The target is a transmembrane protein from Ectothiorhodospira.

Target sequence: MLPMRGATRALLFCLLVCLPAHTVADTPSEYQLKAAFLYNFALFTEWPEHVGDTLNLCVYGSDPFGDDLLKLEERSVGTRRLSVHLTPTLTELSNCELVFISRAAIGQLPQILGTVQGSPVLTVADSPSAMRRGVAINMITQHNRIAFEANLTAARAQGLNLSSRLLRLAEEVEQ

Starting binder sequence: QERLFFAVPINMGGMTEEELDEYIDSLLESVEIASRDGDDDEDVEERKEDIKEFFYRLYRVLFNN

Predicted starting complex, target first:
């Protein structure tokens, strides 16, 4: 009558506890999925023909992606290839084809938008109200899900075309 | 609370292809049900195709393709 009850109960508790923790610990992070969204946004955007064979994907401000974004290096977008650049200076943003504006940098949005004005730069953020503030694509996270909204007027002002296929999936499109 | 119409679960990269197919099928059924008050079947089918393409492209990025 000295069953291995302690070990058995610990095993049962471990199994019950491990199932929820196991599901959370090794799943992709929010920014792993957002990096994949950036690549898809590039696939559904048309840049002007004068843009060369490289699409420079720049992260402005703090880098929330880490290694997950570096996996996009050298990936194809049509006939072009991605090149990832972390933390360029403000004046260097006009050399980017895609700029992700981190939450830490969103307070500089007027200067960022002024710098890239008239350049073929797709602006992307994940900050509250960024789309209405003139960012072309804003990712929204709610209830462990990611969606996005688009500002078609802002993208067109940069000389970019967003595919209607992308726009049909947006939560909101500013015209 | 406001519902996101088209949203991608953060744990997508942890799904098997079978789990992803089931999630997508469920989402497409929800789109079909919601569109019954609308009357443009061609727009509904295009939206369903766009959803599938976007999801599978995300999945390929997460799984190295």
């Amino acid at each position: 009558m000295l069953p291995m009850r302690g070990a058995t109960r610990a095993l049962l508790f471990c199994l019950l506890v491990c199932l929820p923790a196991h599901t959370v610990a090794d799943t992709p992070s929010e920014y792993q999925l957002k990096a994949a969204f950036l690549y898809n946004f590039a696939l559904f955007t048309e840049w002007p023909e004068h843009v060369g064979d490289t699409l420079n994907l720049c992260v402005y401000g703090s880098d929330p992606f880490g290694d997950d974004l570096l996996k996009l290096e050298e990936r194809s977008v049509g006939t072009r290839r991605l090149s990832v650049h972390l933390t360029p200076t403000l004046t260097e943003l006009s050399n980017c084809e895609l700029v992700f504006i981190s939450r830490a940098a969103i307070g500089q949005l007027p200067q960022i938008l002024g710098t890239v004005q008239g350049s073929p730069v797709l602006t992307v953020a994940d900050s509250p109200s960024a789309m209405r503030r003139g960012v072309a694509i804003n990712m929204i996270t709610q209830h462990n899900r990611i969606a996005f909204e688009a500002n078609l007027t802002a993208a067109r002002a940069q000389g970019l075309n967003l595919s209607s296929r992308l726009l049909r999936l947006a939560e909101e499109v500013e015209q | 609370q406001e519902r996101l119409f088209f949203a991608v679960p953060i744990n997508m990269g942890g799904m098997t292809e079978e789990e992803l197919d089931e999630y997508i099928d469920s989402l497409l059924e929800s789109v079909e049900i919601a569109s019954r008050d609308g009357d443009d079947d061609e727009d509904v089918e295009e939206r369903k195709e766009d959803i599938k393409e976007f999801f599978y492209r995300l999945y390929r990025v997460l799984f190295n393709n």

None of these binders was made or tested, so every structure and every effect on binding is a prediction.

The first variant combined L4V, Y23G and D50A. Binder L4 and Y23 had only grazed target E171 and R145, respectively, while helical D50 packed against target R165 and L169 and formed salt bridges with R165 and R168. The set was predicted to impair binding. V4 and G23 made no steady contact, and A50 kept the packing without the salt bridges, although binder D43 now paired with R168. Leaving position 50 without a polar group may have mattered, as may putting a flexible glycine in a helix.

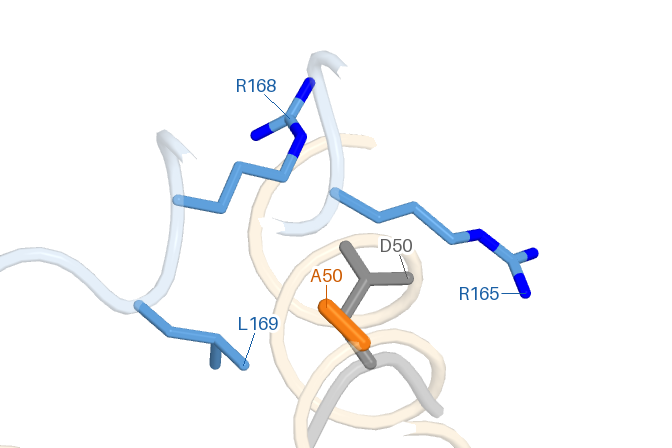
D50A beside target R165, R168 and L169, with the old side chain gray, the new one orange and target residues blue. These views use one predicted model apiece and draw its polar contacts as dashes; the text follows the consensus of the predictions, so the two can differ.

Next came L4M, V8I and L58F. Binder V8, in the N-terminal loop, packed on target L33 and F37 and hydrogen-bonded to I146, backbone to backbone. Helical L58 lay against target A36, F37 and N40, and L4 brushed E171. The calculation disfavored this variant. The new residues kept those partners, but binder I10 lost target E30, and binder F54 lost F37 and its backbone hydrogen bond to N40. Extra bulk around F37 may have displaced these neighbors.

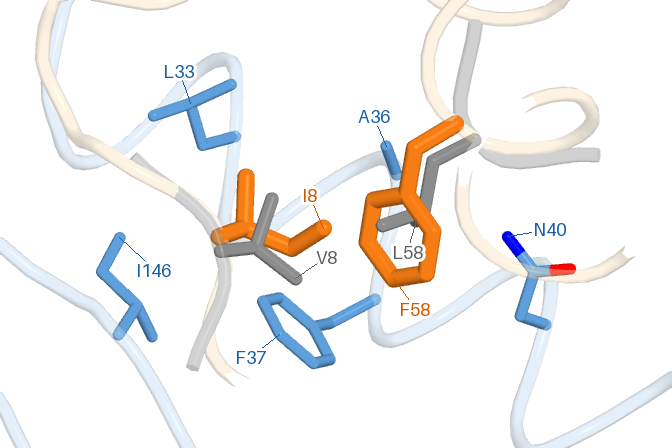
V8I and L58F with target L33, A36, F37, N40 and I146.

L58I was then tried alone, changing the branching of the side chain that met target A36, F37 and N40. It was predicted to be tolerated, with no gain, and was not kept. I58 reached the same residues, although binder F54 lost its hydrogen bond to N40 and binder R57 left L43. The site apparently accepted either aliphatic shape at this size.

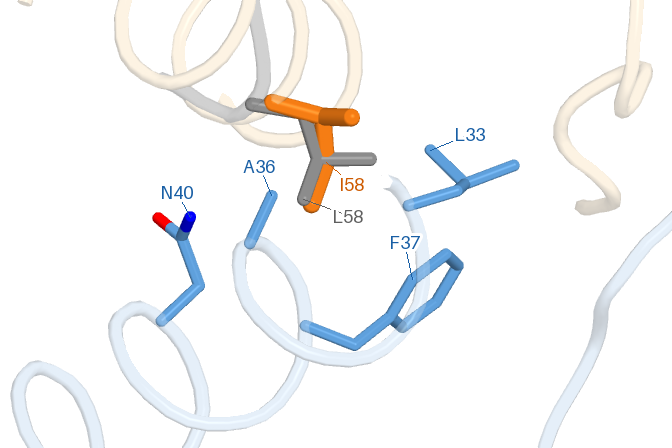
L58I with target L33, A36, F37 and N40.

Another variant carried P9K, I51M and L62M. Binder P9 had lightly touched target L33, N144 and R145, while I51 packed on L169, and L62 on Q32, L33 and A36. This combination was predicted to be strongly damaging. The binder shifted on the target, and K9 only grazed F13 and N144. M51 still met L169, while M62 kept L33 and made a backbone hydrogen bond to Q32 but lost A36. Removing proline may have loosened the loop, or the longer methionines may have fitted poorly.

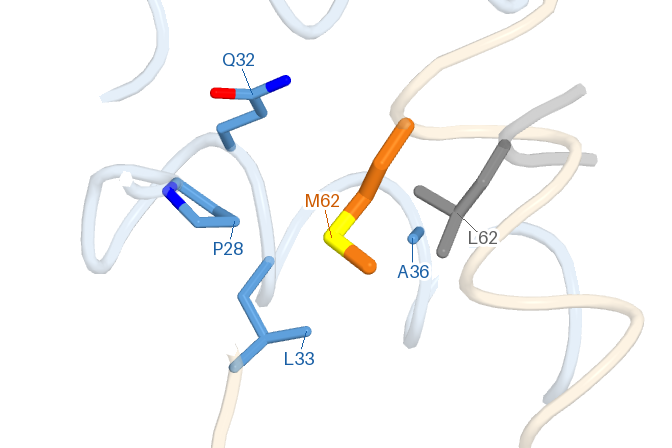
L62M with target P28, Q32, L33 and A36.

F6W and E49A altered a binder loop residue resting on target L169 and a helical one that scarcely reached R165. Predicted binding was essentially unchanged, and the working design stayed as it was. W6 still packed on L169, and A49 made no steady contact. Position 6 seemed to have room for a larger ring, and the glutamate appeared dispensable.

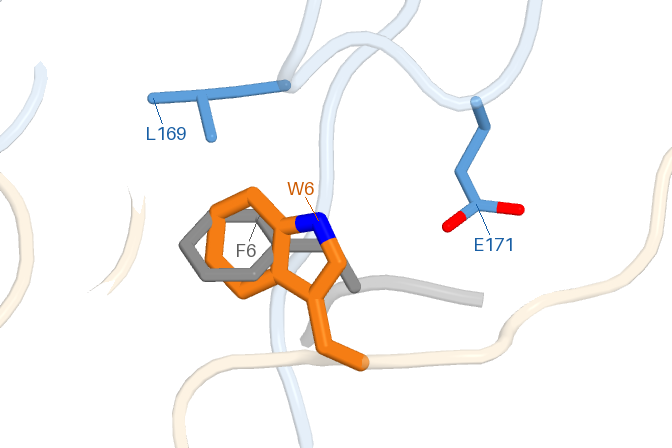
F6W with target L169 and E171.

F6L, V8Q and V61Y were introduced together. Binder F6 had covered target L169, V8 had packed on L33 and F37 while pairing with the I146 backbone, and V61 had sat against A36 and Y39. The calculation heavily disfavored the result. It found no reliable binding arrangement, so new contacts could not be assigned. A polar glutamine on a hydrophobic patch was a plausible cause, but so were the smaller residue at 6 and the much larger one at 61.

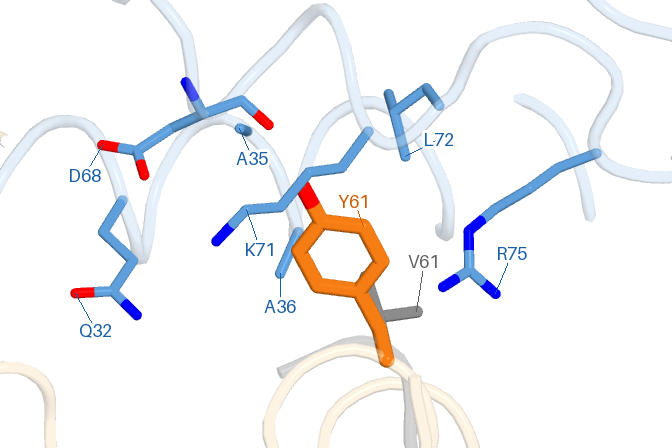
V61Y with target Q32, A35, A36, D68, K71, L72 and R75.

F5L, N11S and M12L all fell in the binder's N-terminal loop. F5 had packed on target E171, N11 had no steady partner, and M12 grazed L33. The trio was predicted to improve binding and became the working design. L5 made no steady contact, S11 and L12 lightly touched target P28 and L33, respectively, and binder I10 gained packing on P28. The loop may have settled better, but these modest changes did not clearly explain the gain.

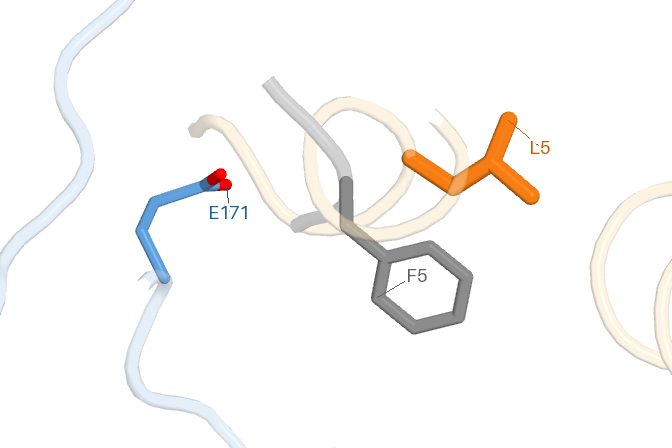
F5L near target E171.

On that background, D50S and R57L changed the binder's second helix. D50 had packed on target R165 and formed salt bridges with R165 and R168, while R57 lay against L43. The pair was predicted to be advantageous and was carried forward. S50 packed on R165 and L169 and hydrogen-bonded to R168, which also gained a salt bridge from binder E46. L57 covered both L43 and F44. Leucine probably suited that hydrophobic patch, while serine stayed polar with little bulk, though neither was tested alone. The salt bridges from position 50 were evidently not essential.

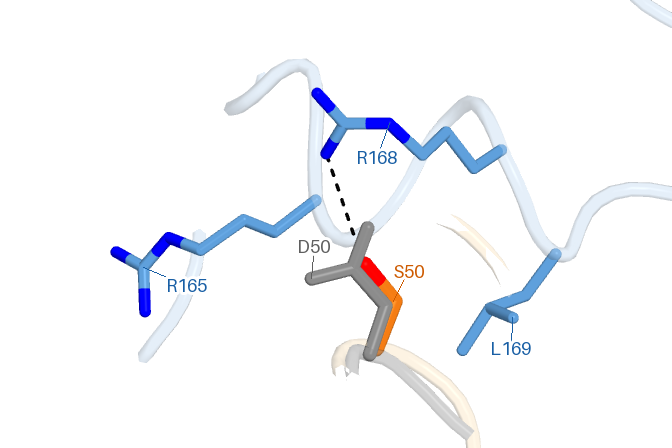
D50S with target R165, R168 and L169.

I51A shortened a binder side chain that by then only brushed target L169. The calculation favored this single mutation, and it joined the working design. A51 still barely reached L169, and the contact changes came elsewhere. Binder L4 gained packing on target Q142, A147 and E171, while binder F6 lost F148 and Y23 lost a hydrogen bond to R145. The smaller, helix-friendly alanine may have let the binder's loop and helix settle more comfortably on the target.

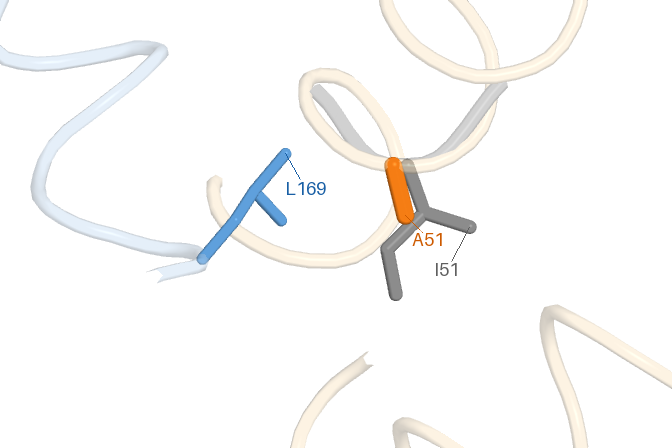
I51A near target L169.

A7R and R47Y followed. Binder A7 had packed on target R145, while R47 packed on R168 and hydrogen-bonded to its backbone. Together they were predicted to be damaging. R7 kept R145 and added a salt bridge to E171, whereas Y47 traded R168 for L169. Despite some gains elsewhere, binder L4 lost Q142, A147 and E171. The new salt bridge apparently did not make up for the lost loop packing and backbone hydrogen bond.

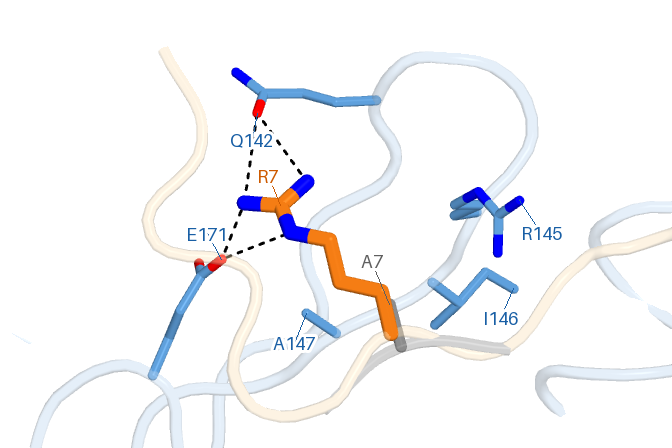
A7R with target Q142, R145, I146, A147 and E171.

A7R was also paired with I10L. Binder A7 rested on target R145, and I10 packed on E30, N144 and I146, with a hydrogen bond between its backbone and that of N144. This variant was predicted to weaken binding. L10 preserved those contacts, and R7 met R145 without a salt bridge. Binder L4 again lost Q142 and A147, and F6 lost a backbone hydrogen bond to E171. A long, positive side chain beside target R145 may have unsettled the loop.

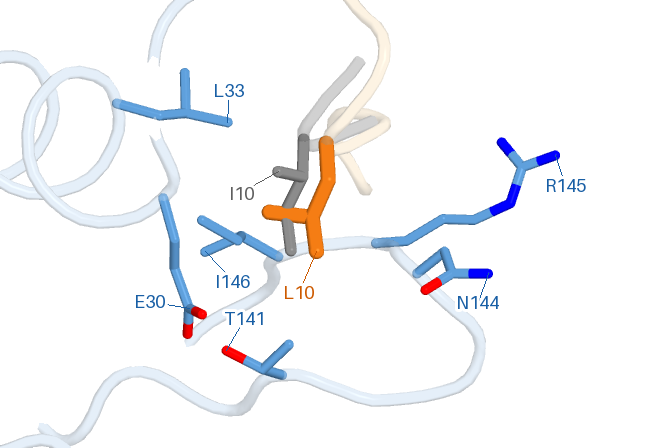
I10L, from the variant with A7R, among target E30, L33, T141, N144, R145 and I146.

I10L was then combined with R47Y, replacing the binder's isoleucine against target E30, N144 and I146 and its arginine against R168. The calculation disfavored the pair. L10 again kept its contacts. Y47 packed on R168 and L169 but made no hydrogen bond to the R168 backbone, and binder L4 lost Q142, A147 and E171. That hydrogen bond was missing in both variants with tyrosine, suggesting that the ring was a poor substitute for arginine's flexible donor.

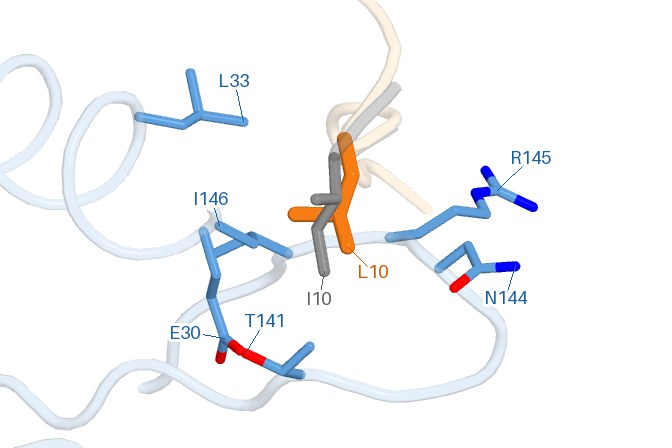
I10L, from the variant with R47Y, among target E30, L33, T141, N144, R145 and I146.

E22Q, N64G and N65M changed one residue in the binder's first helix and two at its C-terminus. Only N65 had a steady contact, a hydrogen bond to target R75. The set was predicted to be neutral and was not adopted. None of the new residues engaged the target steadily, so the bond to R75 probably contributed little.

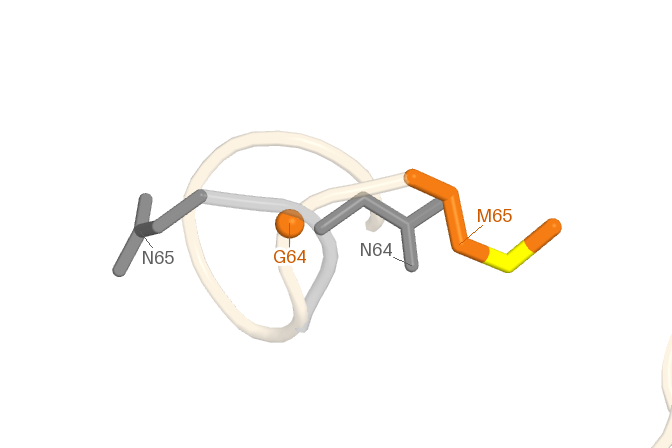
N65M and N64G, with the old binder laid onto the new pose and no target residue near enough to draw.

I10L and N65M together altered the binder's contacts with target E30, N144 and I146 and with R75. They were predicted to be tolerated but brought no benefit, leaving the working design unchanged. L10 retained its contacts, M65 had no steady partner, and binder F6 lost its hydrogen bond to E171. Since leucine seemed acceptable at 10, A7R and R47Y were the likelier causes of the earlier predicted losses.

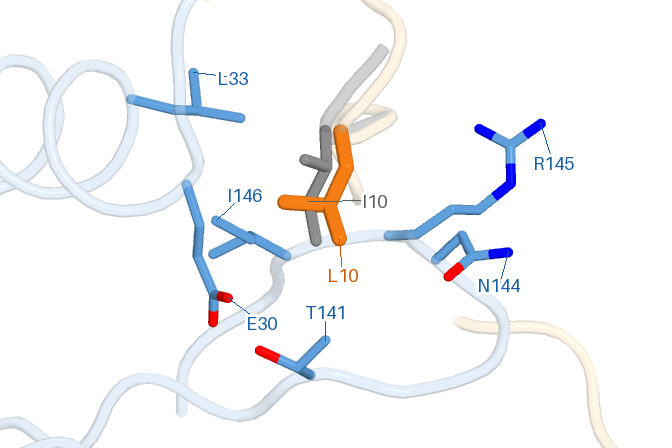
I10L, from the variant with N65M, among target E30, L33, T141, N144, R145 and I146.

E46A and F54M both lay in the second helix. Binder E46 had packed on target R168 and formed a salt bridge with it. F54 had nestled among F37, N40, F41, F44, L166 and L169, with a backbone hydrogen bond to N40. The calculation showed little difference, and the pair was not retained. A46 kept only the packing, and M54 kept N40, F44 and L169. Binder F6 now reached target F37 and L5 packed on E171, which may have offset the losses.

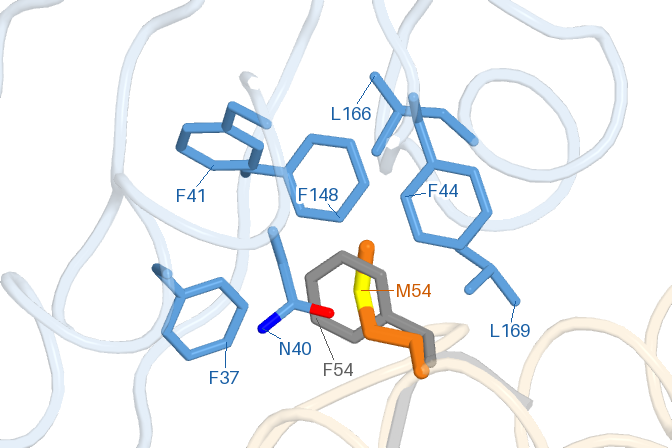
F54M with target F37, N40, F41, F44, F148, L166 and L169.

A51W and N65Q replaced the binder alanine that grazed target L169 and the asparagine bonded to R75. This variant was predicted to impair binding severely. W51 packed on L169 and Q65 had no steady contact, but the binder shifted, with V8, I10 and F63 losing target L33, E30 and P28, respectively. Because losing the R75 bond had been tolerated before, the bulky tryptophan was the likelier cause.

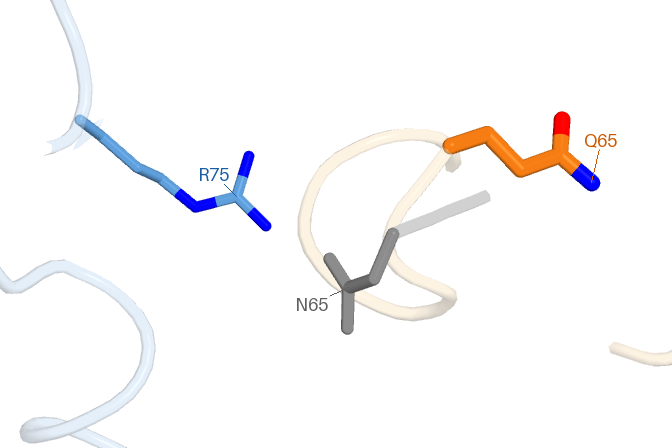
N65Q near target R75.

The best design overall carried F5L, N11S, M12L, D50S, I51A and R57L. It was predicted to bind far better than the starting design, with a confidently modelled interface.

Final binder sequence: QERLLFAVPISLGGMTEEELDEYIDSLLESVEIASRDGDDDEDVEERKESAKEFFYLLYRVLFNN

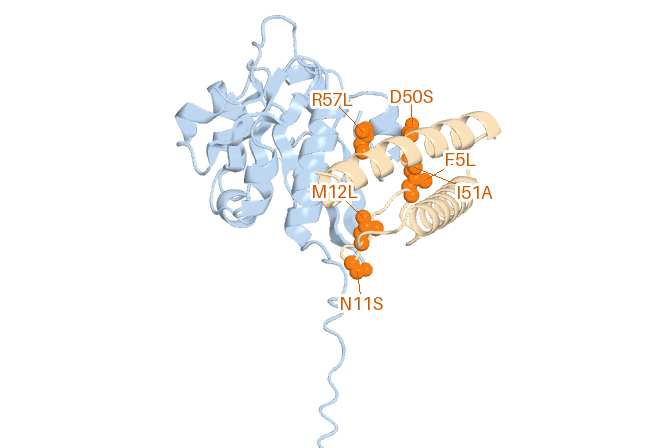
The final complex, with the target pale blue, the binder pale orange and side chains that differ from the start as orange spheres.

The predictions favored a binder that covered the target's hydrophobic surface around L33, A36, F37, F44 and L169 with both a loop and a helix. In the binder's loop, V8 and I10 combined aliphatic packing with backbone hydrogen bonds to target I146 and N144. Position 10 accepted leucine, position 6 accepted either phenylalanine or tryptophan, and alanine was preferred to arginine at 7. L4 packed on target Q142 and A147, contacts that were lost in several disfavored variants.

Along the binder's helix, the calculation favored hydrophobic residues of fitting size: phenylalanine at 54 (methionine was tolerated alongside E46A), leucine at 57, leucine or isoleucine at 58, valine at 61 and leucine at 62. Polar binder residues met target R165 and R168, with serine at 50, glutamate at 53 and arginine at 47, while the E46 salt bridge and the terminal bond to R75 appeared optional. The clearest single preference was for a small side chain at 51. The changes to avoid, though all were seen only in combinations, were long or bulky residues at 51, arginine at 7, tyrosine at 47, glutamine at 8 and larger rings at 58 or 61.